User: The target is a head decoration protein from Oxalobacteraceae.

Target sequence: MTDYTKAAARADASLRRKGGLVTLRRETQPDYDPGTGGPVPGTGGQADYIGTGVKLNYNQDDIDGTLIKQGDQQLLLSPLQRDGTKMPTPSTSDTVLIGAKAYTIADVINLEPTDVALLYTLQLRGV

Starting antibody Fv, with the heavy chain (HC) and light chain (LC) each numbered sequentially: VH: EVQLEESGPELVRPGTSVKISCKASGYTSTIYEDGWVKQRPGHGFEWIGDIIPFLGLATNNEKFRGKAILTADTSSSTAYMQLSSLTSEDSAVYFCARFGILDPGSVYWGQGTSVTVSS VL: DIVLTQAAFSNPVTLGASASISCRSSKSIVLSYGYILLYWYLQKPGQSPQLLIYQVSSRASGAPDRFSGSGSGTDFTLRISRVEAEDVGVYYCAQEDSRSITFGGGTKLEIK

Here is the predicted structure of the unmutated complex.
């Protein structure tokens, strides 16, 4: 059985040498209260997961104007946050922050197609 | 049965460049790093840098910035290191090594390439 | 700057005996998230290095079970139980952090 903690730690060390700070921002919608017809107070919120990533441009030959659009970028995301805890699996509903810029996630691709996904590329699109 | 085969020994003149290749066979993972290491008697091993081939993304030891350029060709599973402006200090055995990014317990090494810089 | 220092053996090692090889780091190599990326390699005469131990104590794929690693902070040890003739060579520790990869100077193992 593969020790995923040791694999994640090694991948993170390599990515820290190659990349920089990345924030994965996740918003959770408030619960619905059918009694009031509105949100349940105190539910929902925003969480930031601070990790490491490498941002790369797509090859011009890969840009097709439909799936991969001009200005889209790739992000290779570390499996660990900066504090060493697990980076949550990204989803297309999350937002990525790099420096002062925000990006939406058009796609999430598992780089190693095994039963356990530890390393992803994200297709980023400017907001 | 992963194998890394480096290009053969090089005898070169000072001030020239040399390009060393490292071809992998039997490797099935799509995500890996290819690293390069210099070995000289009395100086031990020095890490030169590594590259993630599918991204074309290289990191060099600062000591080798401007000396070594790392590239890769994923279609042929071959990594390259070009050493420039050669001096006698560049005479060494150069090893390539392949690391599975998600498999820290397995590292595959080339046989080493001897580079001799002489006038 | 991380420097890894390895001590030499005083004498050749007896076949079948145990041996210990030390590696001392000039600074703690515990990463901020608690992991230690310390490795042990063997370079047999005329060969390329082979990985024996990764991340302090985990045995690499294909490494004999007579090799074990231990340590913390700045002091690390490779232990070889029942040294065999094929264990001859130079043993290197290496470390990886967010800036660099560095190697110890090596410890030559010889059998009398």
């Amino acid at each position: 059985m593969t020790d995923y903690t040791k694999a994640a730690a090694r991948a993170d060390a390599s990515l820290r040498r190659k990349g920089g700070l990345v924030t994965l921002r996740r918003e959770t919608q408030p619960d619905y209260d059918p009694g009031t017809g509105g949100p349940v107070p105190g539910t929902g919120g925003q969480a930031d997961y601070i990790g490491t990533g490498v941002k790369l441009n797509y090859n011009q030959d890969d840009i097709d104007g439909t799936l991969i659009k001009q200005g889209d970028q790739q992000l290779l995301l570390s499996p660990l946050q900066r504090d060493g805890t697990k980076m949550p699996t990204p989803s297309t509903s999350d937002t990525v922050l790099i420096g002062a810029k925000a990006y939406t996630i058009a796609d999430v691709i598992n780089l190693e197609p095994t039963d356990v996904a530890l390393l992803y590329t994200l297709q980023l699109r400017g907001v | 049965e992963v194998q890394l085969e480096e290009s053969g020994p090089e005898l070169v003149r000072p001030g020239t460049s040399v390009k060393i290749s490292c071809k992998a066979s039997g490797y099935t993972s799509t995500i890996y790093e290819d690293g390069w290491v210099k070995q000289r008697p009395g100086h031990g091993f020095e890490w030169i840098g590594d590259i993630i081939p599918f991204l074309g993304l290289a990191t060099n030891n600062e000591k080798f910035r401007g000396k070594a350029i790392l590239t890769a060709d994923t279609s042929s599973s071959t990594a390259y290191m070009q050493l420039s402006s050669l001096t006698s200090e560049d005479s060494a055995v150069y090893f390539c090594a392949r690391f599975g990014i998600l498999d820290p317990g397995s590292v595959y090494w080339g046989q080493g390439t001897s580079v001799t810089v002489s006038s | 700057d991380i420097v890894l220092t390895q001590a030499a053996f005083s004498n050749p090692v007896t076949l079948g005996a145990s041996a210990s090889i030390s590696c001392r780091s000039s600074k703690s190599i515990v990463l901020s998230y608690g992991y230690i990326l310390l490795y042990w390699y063997l370079q047999k005469p005329g060969q390329s290095p082979q990985l024996l131990i990764y991340q302090v104590s985990s045995r690499a794929s294909g490494a004999p079970d007579r090799f074990s690693g231990s340590g913390s902070g700045t002091d690390f040890t490779l232990r070889i139980s029942r040294v065999e003739a094929e264990d001859v060579g130079v043993y290197y520790c290496a470390q990886e952090d967010s800036r660099s990869i560095t190697f110890g100077g090596g410890t030559k193992l010889e059998i009398k």

Expert: All structures and effects described here come from computational prediction, not measurement.

User: What does HC P104V/LC E96Y do? HC P104 rests on the target's A7 and R10, while LC E96 forms salt bridges with its R10 and R17.

Expert: Predicted affinity falls sharply. HC V104 keeps the proline's contacts, but LC Y96 only leans on R10. The lost salt bridges are the likelier cause, though the mutations are not tested separately.

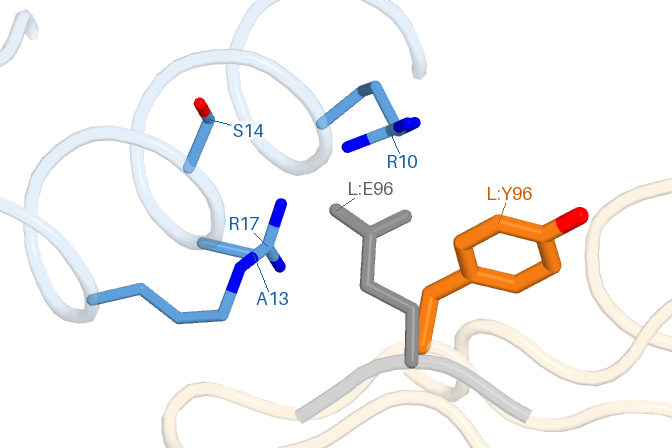
LC E96Y near the target's R10, A13, S14 and R17, with the old side chain gray, the new one orange and target residues blue. Throughout, dashed lines are the polar contacts of just the one model drawn; the description keeps to bonds found in a majority of the models.

User: HC F54 lies against the target's L111. What about HC F54Y?

Expert: It ranks about the same, so the starting design remains the template. The tyrosine ring still meets L111, and its hydroxyl seems to add nothing.

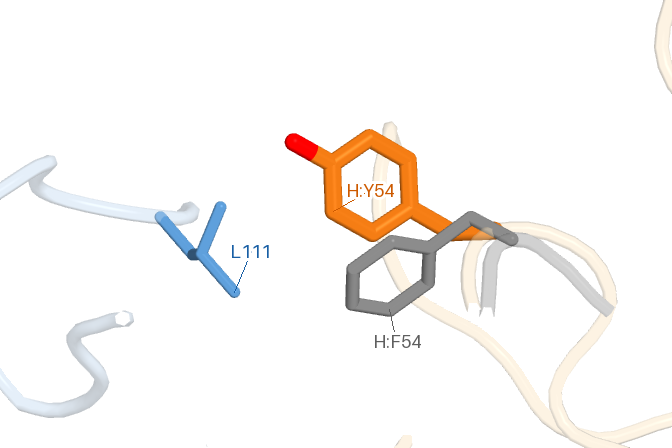
HC F54Y beside the target's L111.

User: And HC E33L? The glutamate pairs with the target's R10 and K18 and hydrogen bonds to S14.

Expert: This mutant ranks far worse. Leucine only grazes the target's S14, R17 and K18. It probably leaves this basic patch short of a charge partner.

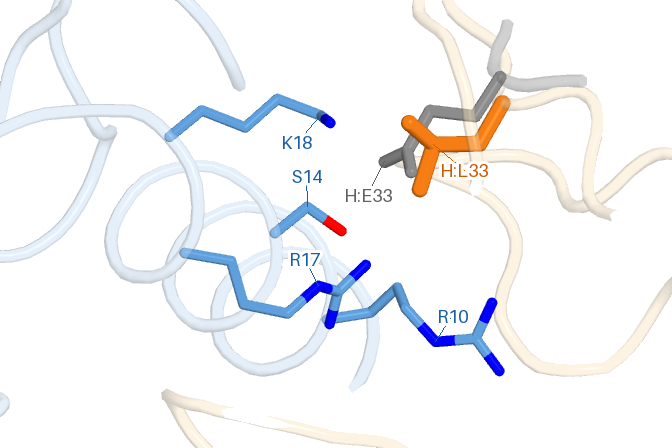
HC E33L with the target's R10, S14, R17 and K18.

User: HC E33D/L57I changes that same glutamate, along with a leucine touching the target's K18 and V54. How does it fare?

Expert: Predicted affinity rises, and this becomes the template. HC D33 keeps both salt bridges and the hydrogen bond, and HC I57 keeps the leucine's contacts. Nearby, HC L55 gains the target's V54, and HC T59 hydrogen bonds to the backbone of its R17. The loops may sit more snugly, but neither mutation can be credited alone.

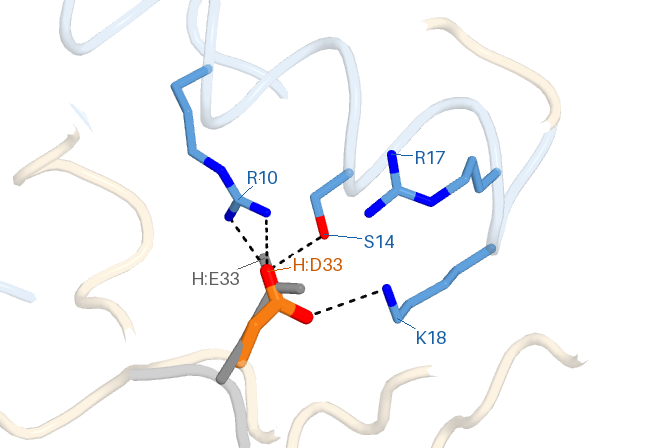
HC E33D with the target's R10, S14, R17 and K18.

User: What happens with HC I52V/LC E96Q? HC I52 touches the target's K18, and LC E96 still bridges its R10 and R17.

Expert: The pair is predicted to weaken binding greatly, and no reliable binding arrangement emerges to read contacts from. Glutamine has nearly the shape of glutamate without its charge, so lost charge pairing is plausible, although the valine may contribute.

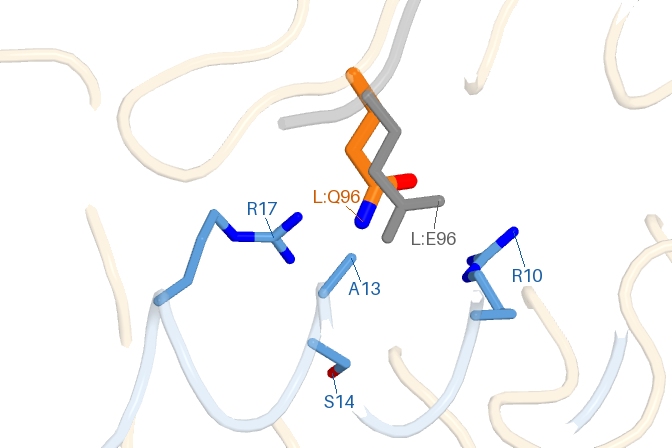
LC E96Q with the target's R10, A13, S14 and R17.

User: How about HC F54Y/LC R99S? In this template, HC F54 contacts the target's L111 and T121, and LC R99 just brushes its R17.

Expert: Predicted affinity is essentially unchanged, and the template stays. HC Y54 holds L111 but not T121, and LC S99 is as peripheral as the arginine. Neither change seems to disturb an important contact.

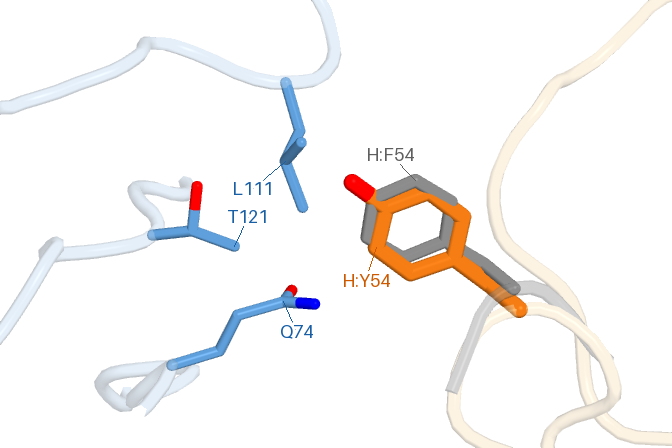
HC F54Y near the target's Q74, L111 and T121.

User: And HC I52V/LC Y35A? HC I52 sits against the target's K18, and LC Y35 covers its T5, A9 and L80.

Expert: That ranks worse. HC V52 still reaches K18, whereas LC A35 hardly meets even A9. Lost coverage of the target's N-terminal helix may explain the drop, though the valine's share is unknown. Since a complex is still predicted with HC I52V here, LC E96Q looks the likelier cause of the earlier collapse.

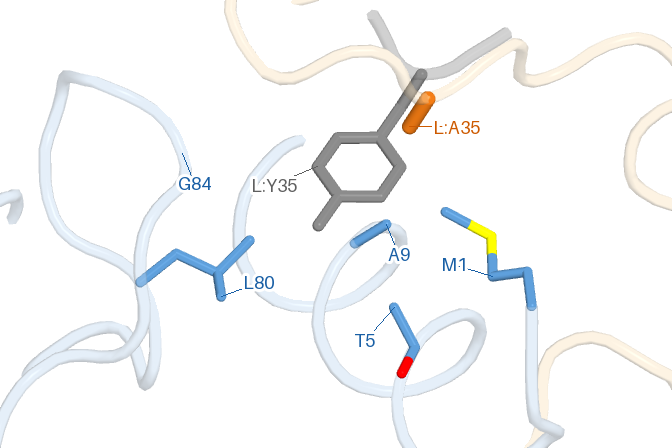
LC Y35A with the target's M1, T5, A9, L80 and G84.

User: LC L37 touches the target's A9. What does LC L37I do?

Expert: Predicted affinity is much lower. Isoleucine shifts from A9 to R10, while HC F99 loses the target's R10 and LC E96 loses its A13. Branching nearer the backbone may upset the fit against the helix, though these small shifts do not fully explain so large a drop.

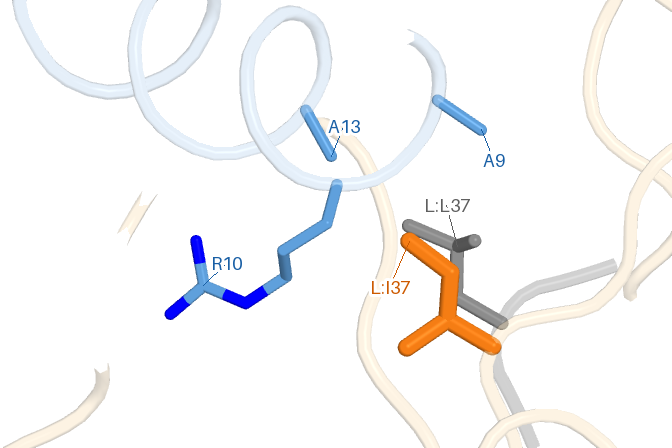
LC L37I beside the target's A9, R10 and A13.

User: What about HC F99I, where the ring lies on the target's R10?

Expert: The ranking holds about level, and the mutation is not kept. Isoleucine also contacts R10, which suggests that a nonpolar side chain serves here without being aromatic.

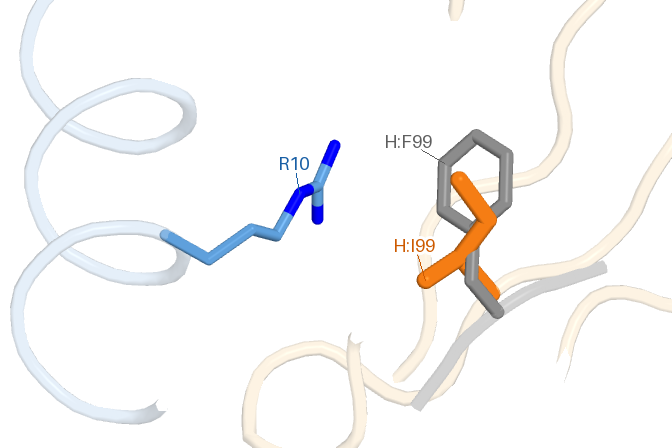
HC F99I against the target's R10.

User: HC L55 nestles among the target's V54, L56 and L76. How does HC L55R compare?

Expert: It is predicted to weaken binding. Arginine keeps L56 and hydrogen bonds to the target's Q74, but gives up V54 and L76. That polar contact apparently cannot make up for the lost hydrophobic packing.

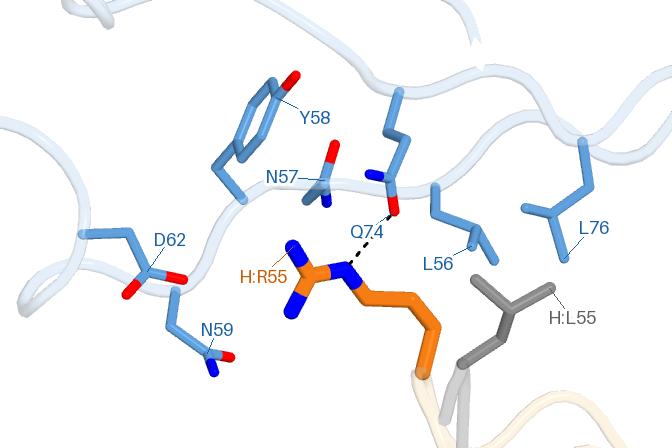
HC L55R with the target's L56, N57, Y58, N59, D62, Q74 and L76.

User: And HC D50N? The aspartate makes salt bridges to the target's R17 and K18.

Expert: Predicted affinity drops steeply, and the antibody cannot be placed on the target with confidence. Asparagine is similar in size but neutral, so this single mutation points to a need for the negative charge.

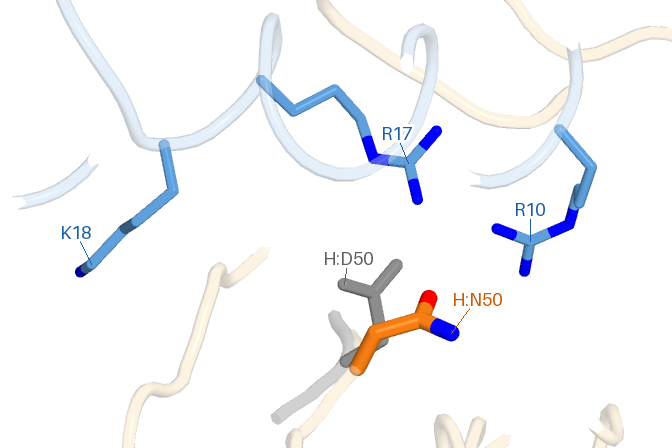
HC D50N near the target's R10, R17 and K18.

User: HC I101 touches the target's A11 and shares a backbone hydrogen bond with it. What comes of HC I101F?

Expert: It ranks better and becomes the template. The phenylalanine contacts the target's A11, S14 and L119. The larger ring probably fills more of the space between the helix and the strand carrying L119.

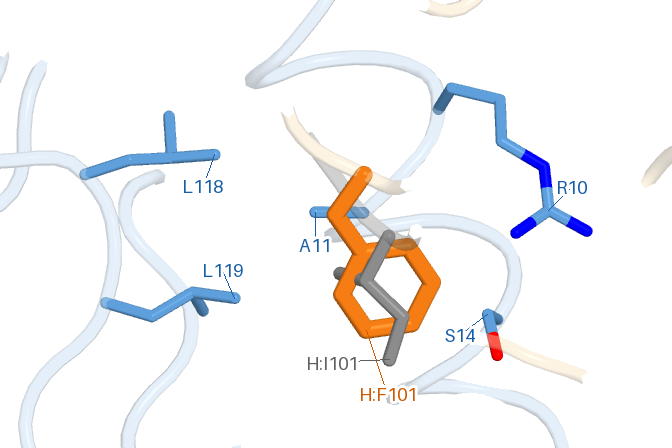
HC I101F with the target's R10, A11, S14, L118 and L119.

User: What about HC L55F/LC Y35E? The leucine meets the target's V54, L56 and L76, and the tyrosine meets its T5, A9 and L80.

Expert: Predicted affinity is higher, so both enter the template. HC F55 leaves V54 but spans the target's L56, L76, L111 and T121. LC E35 gives up L80, keeps T5 and A9, which alanine largely lost, and adds a salt bridge to the target's K6. Broader hydrophobic coverage, the new charge pair or both could be responsible.

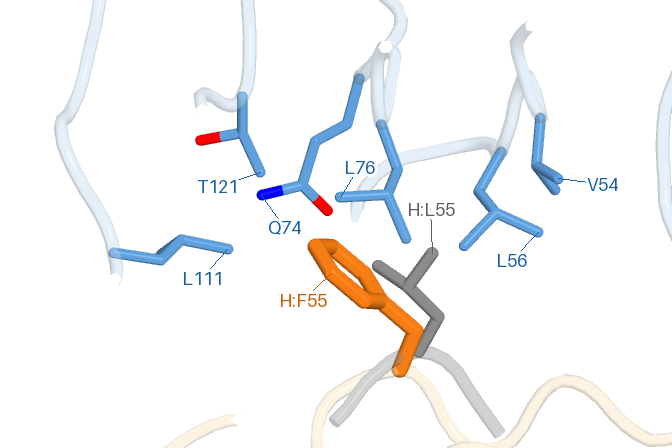
HC L55F with the target's V54, L56, Q74, L76, L111 and T121.

User: LC S98 rests against the target's R16. And LC S98P?

Expert: There is no appreciable change in rank, so the serine stays. Proline also touches R16, suggesting that the hydroxyl is dispensable.

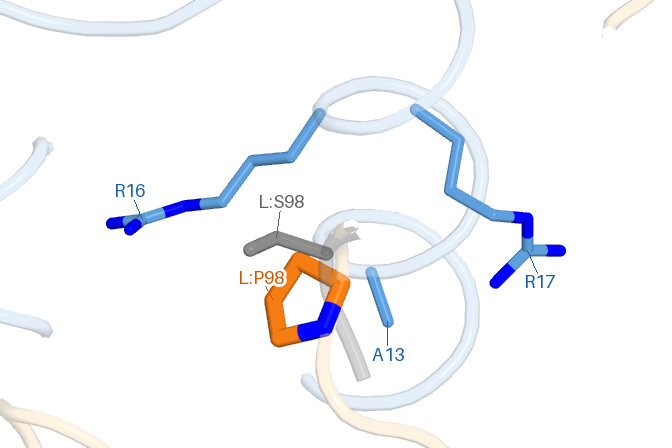
LC S98P near the target's A13, R16 and R17.

User: Which design is best overall?

Expert: The template carrying HC E33D/L55F/L57I/I101F and LC Y35E. It ranks far better than the start, and its interface is predicted with confidence.

Its sequence is: VH: EVQLEESGPELVRPGTSVKISCKASGYTSTIYDDGWVKQRPGHGFEWIGDIIPFFGIATNNEKFRGKAILTADTSSSTAYMQLSSLTSEDSAVYFCARFGFLDPGSVYWGQGTSVTVSS VL: DIVLTQAAFSNPVTLGASASISCRSSKSIVLSYGEILLYWYLQKPGQSPQLLIYQVSSRASGAPDRFSGSGSGTDFTLRISRVEAEDVGVYYCAQEDSRSITFGGGTKLEIK

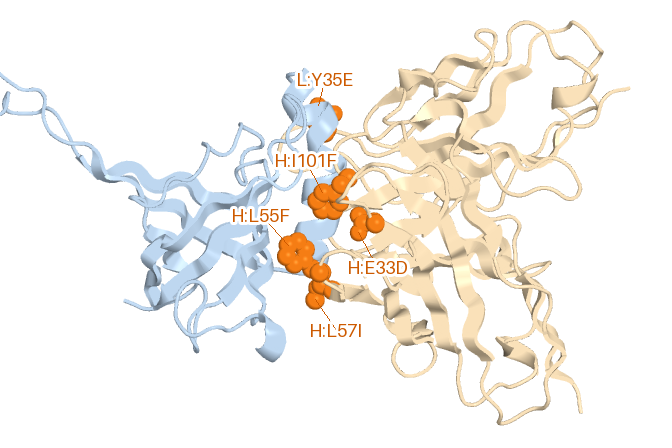
The whole final complex, with the target pale blue, the binder pale orange and side chains that differ from the start as orange spheres.

User: What does this target want from a binder?

Expert: Above all, the predictions favor acidic side chains facing the target's R10, R17 and K18, supplied by HC D33, HC D50 and LC E96. Every mutant that neutralizes one ranks far worse, although LC E96 is only changed alongside another mutation.

Around that core, they favor large hydrophobic groups: HC F101 by the target's A11 and L119, and HC F55 on its L56, L76 and L111. LC position 35 appears to need enough length to reach the target's T5 and A9, and glutamate there can also pair with K6. The evidence at HC 55 and LC 35 is partly from paired mutations.

HC 54, HC 99, LC 98 and LC 99 tolerate the replacements tried. The predictions argue against neutralizing the acidic core, placing arginine at HC 55, or exchanging LC L37 for isoleucine.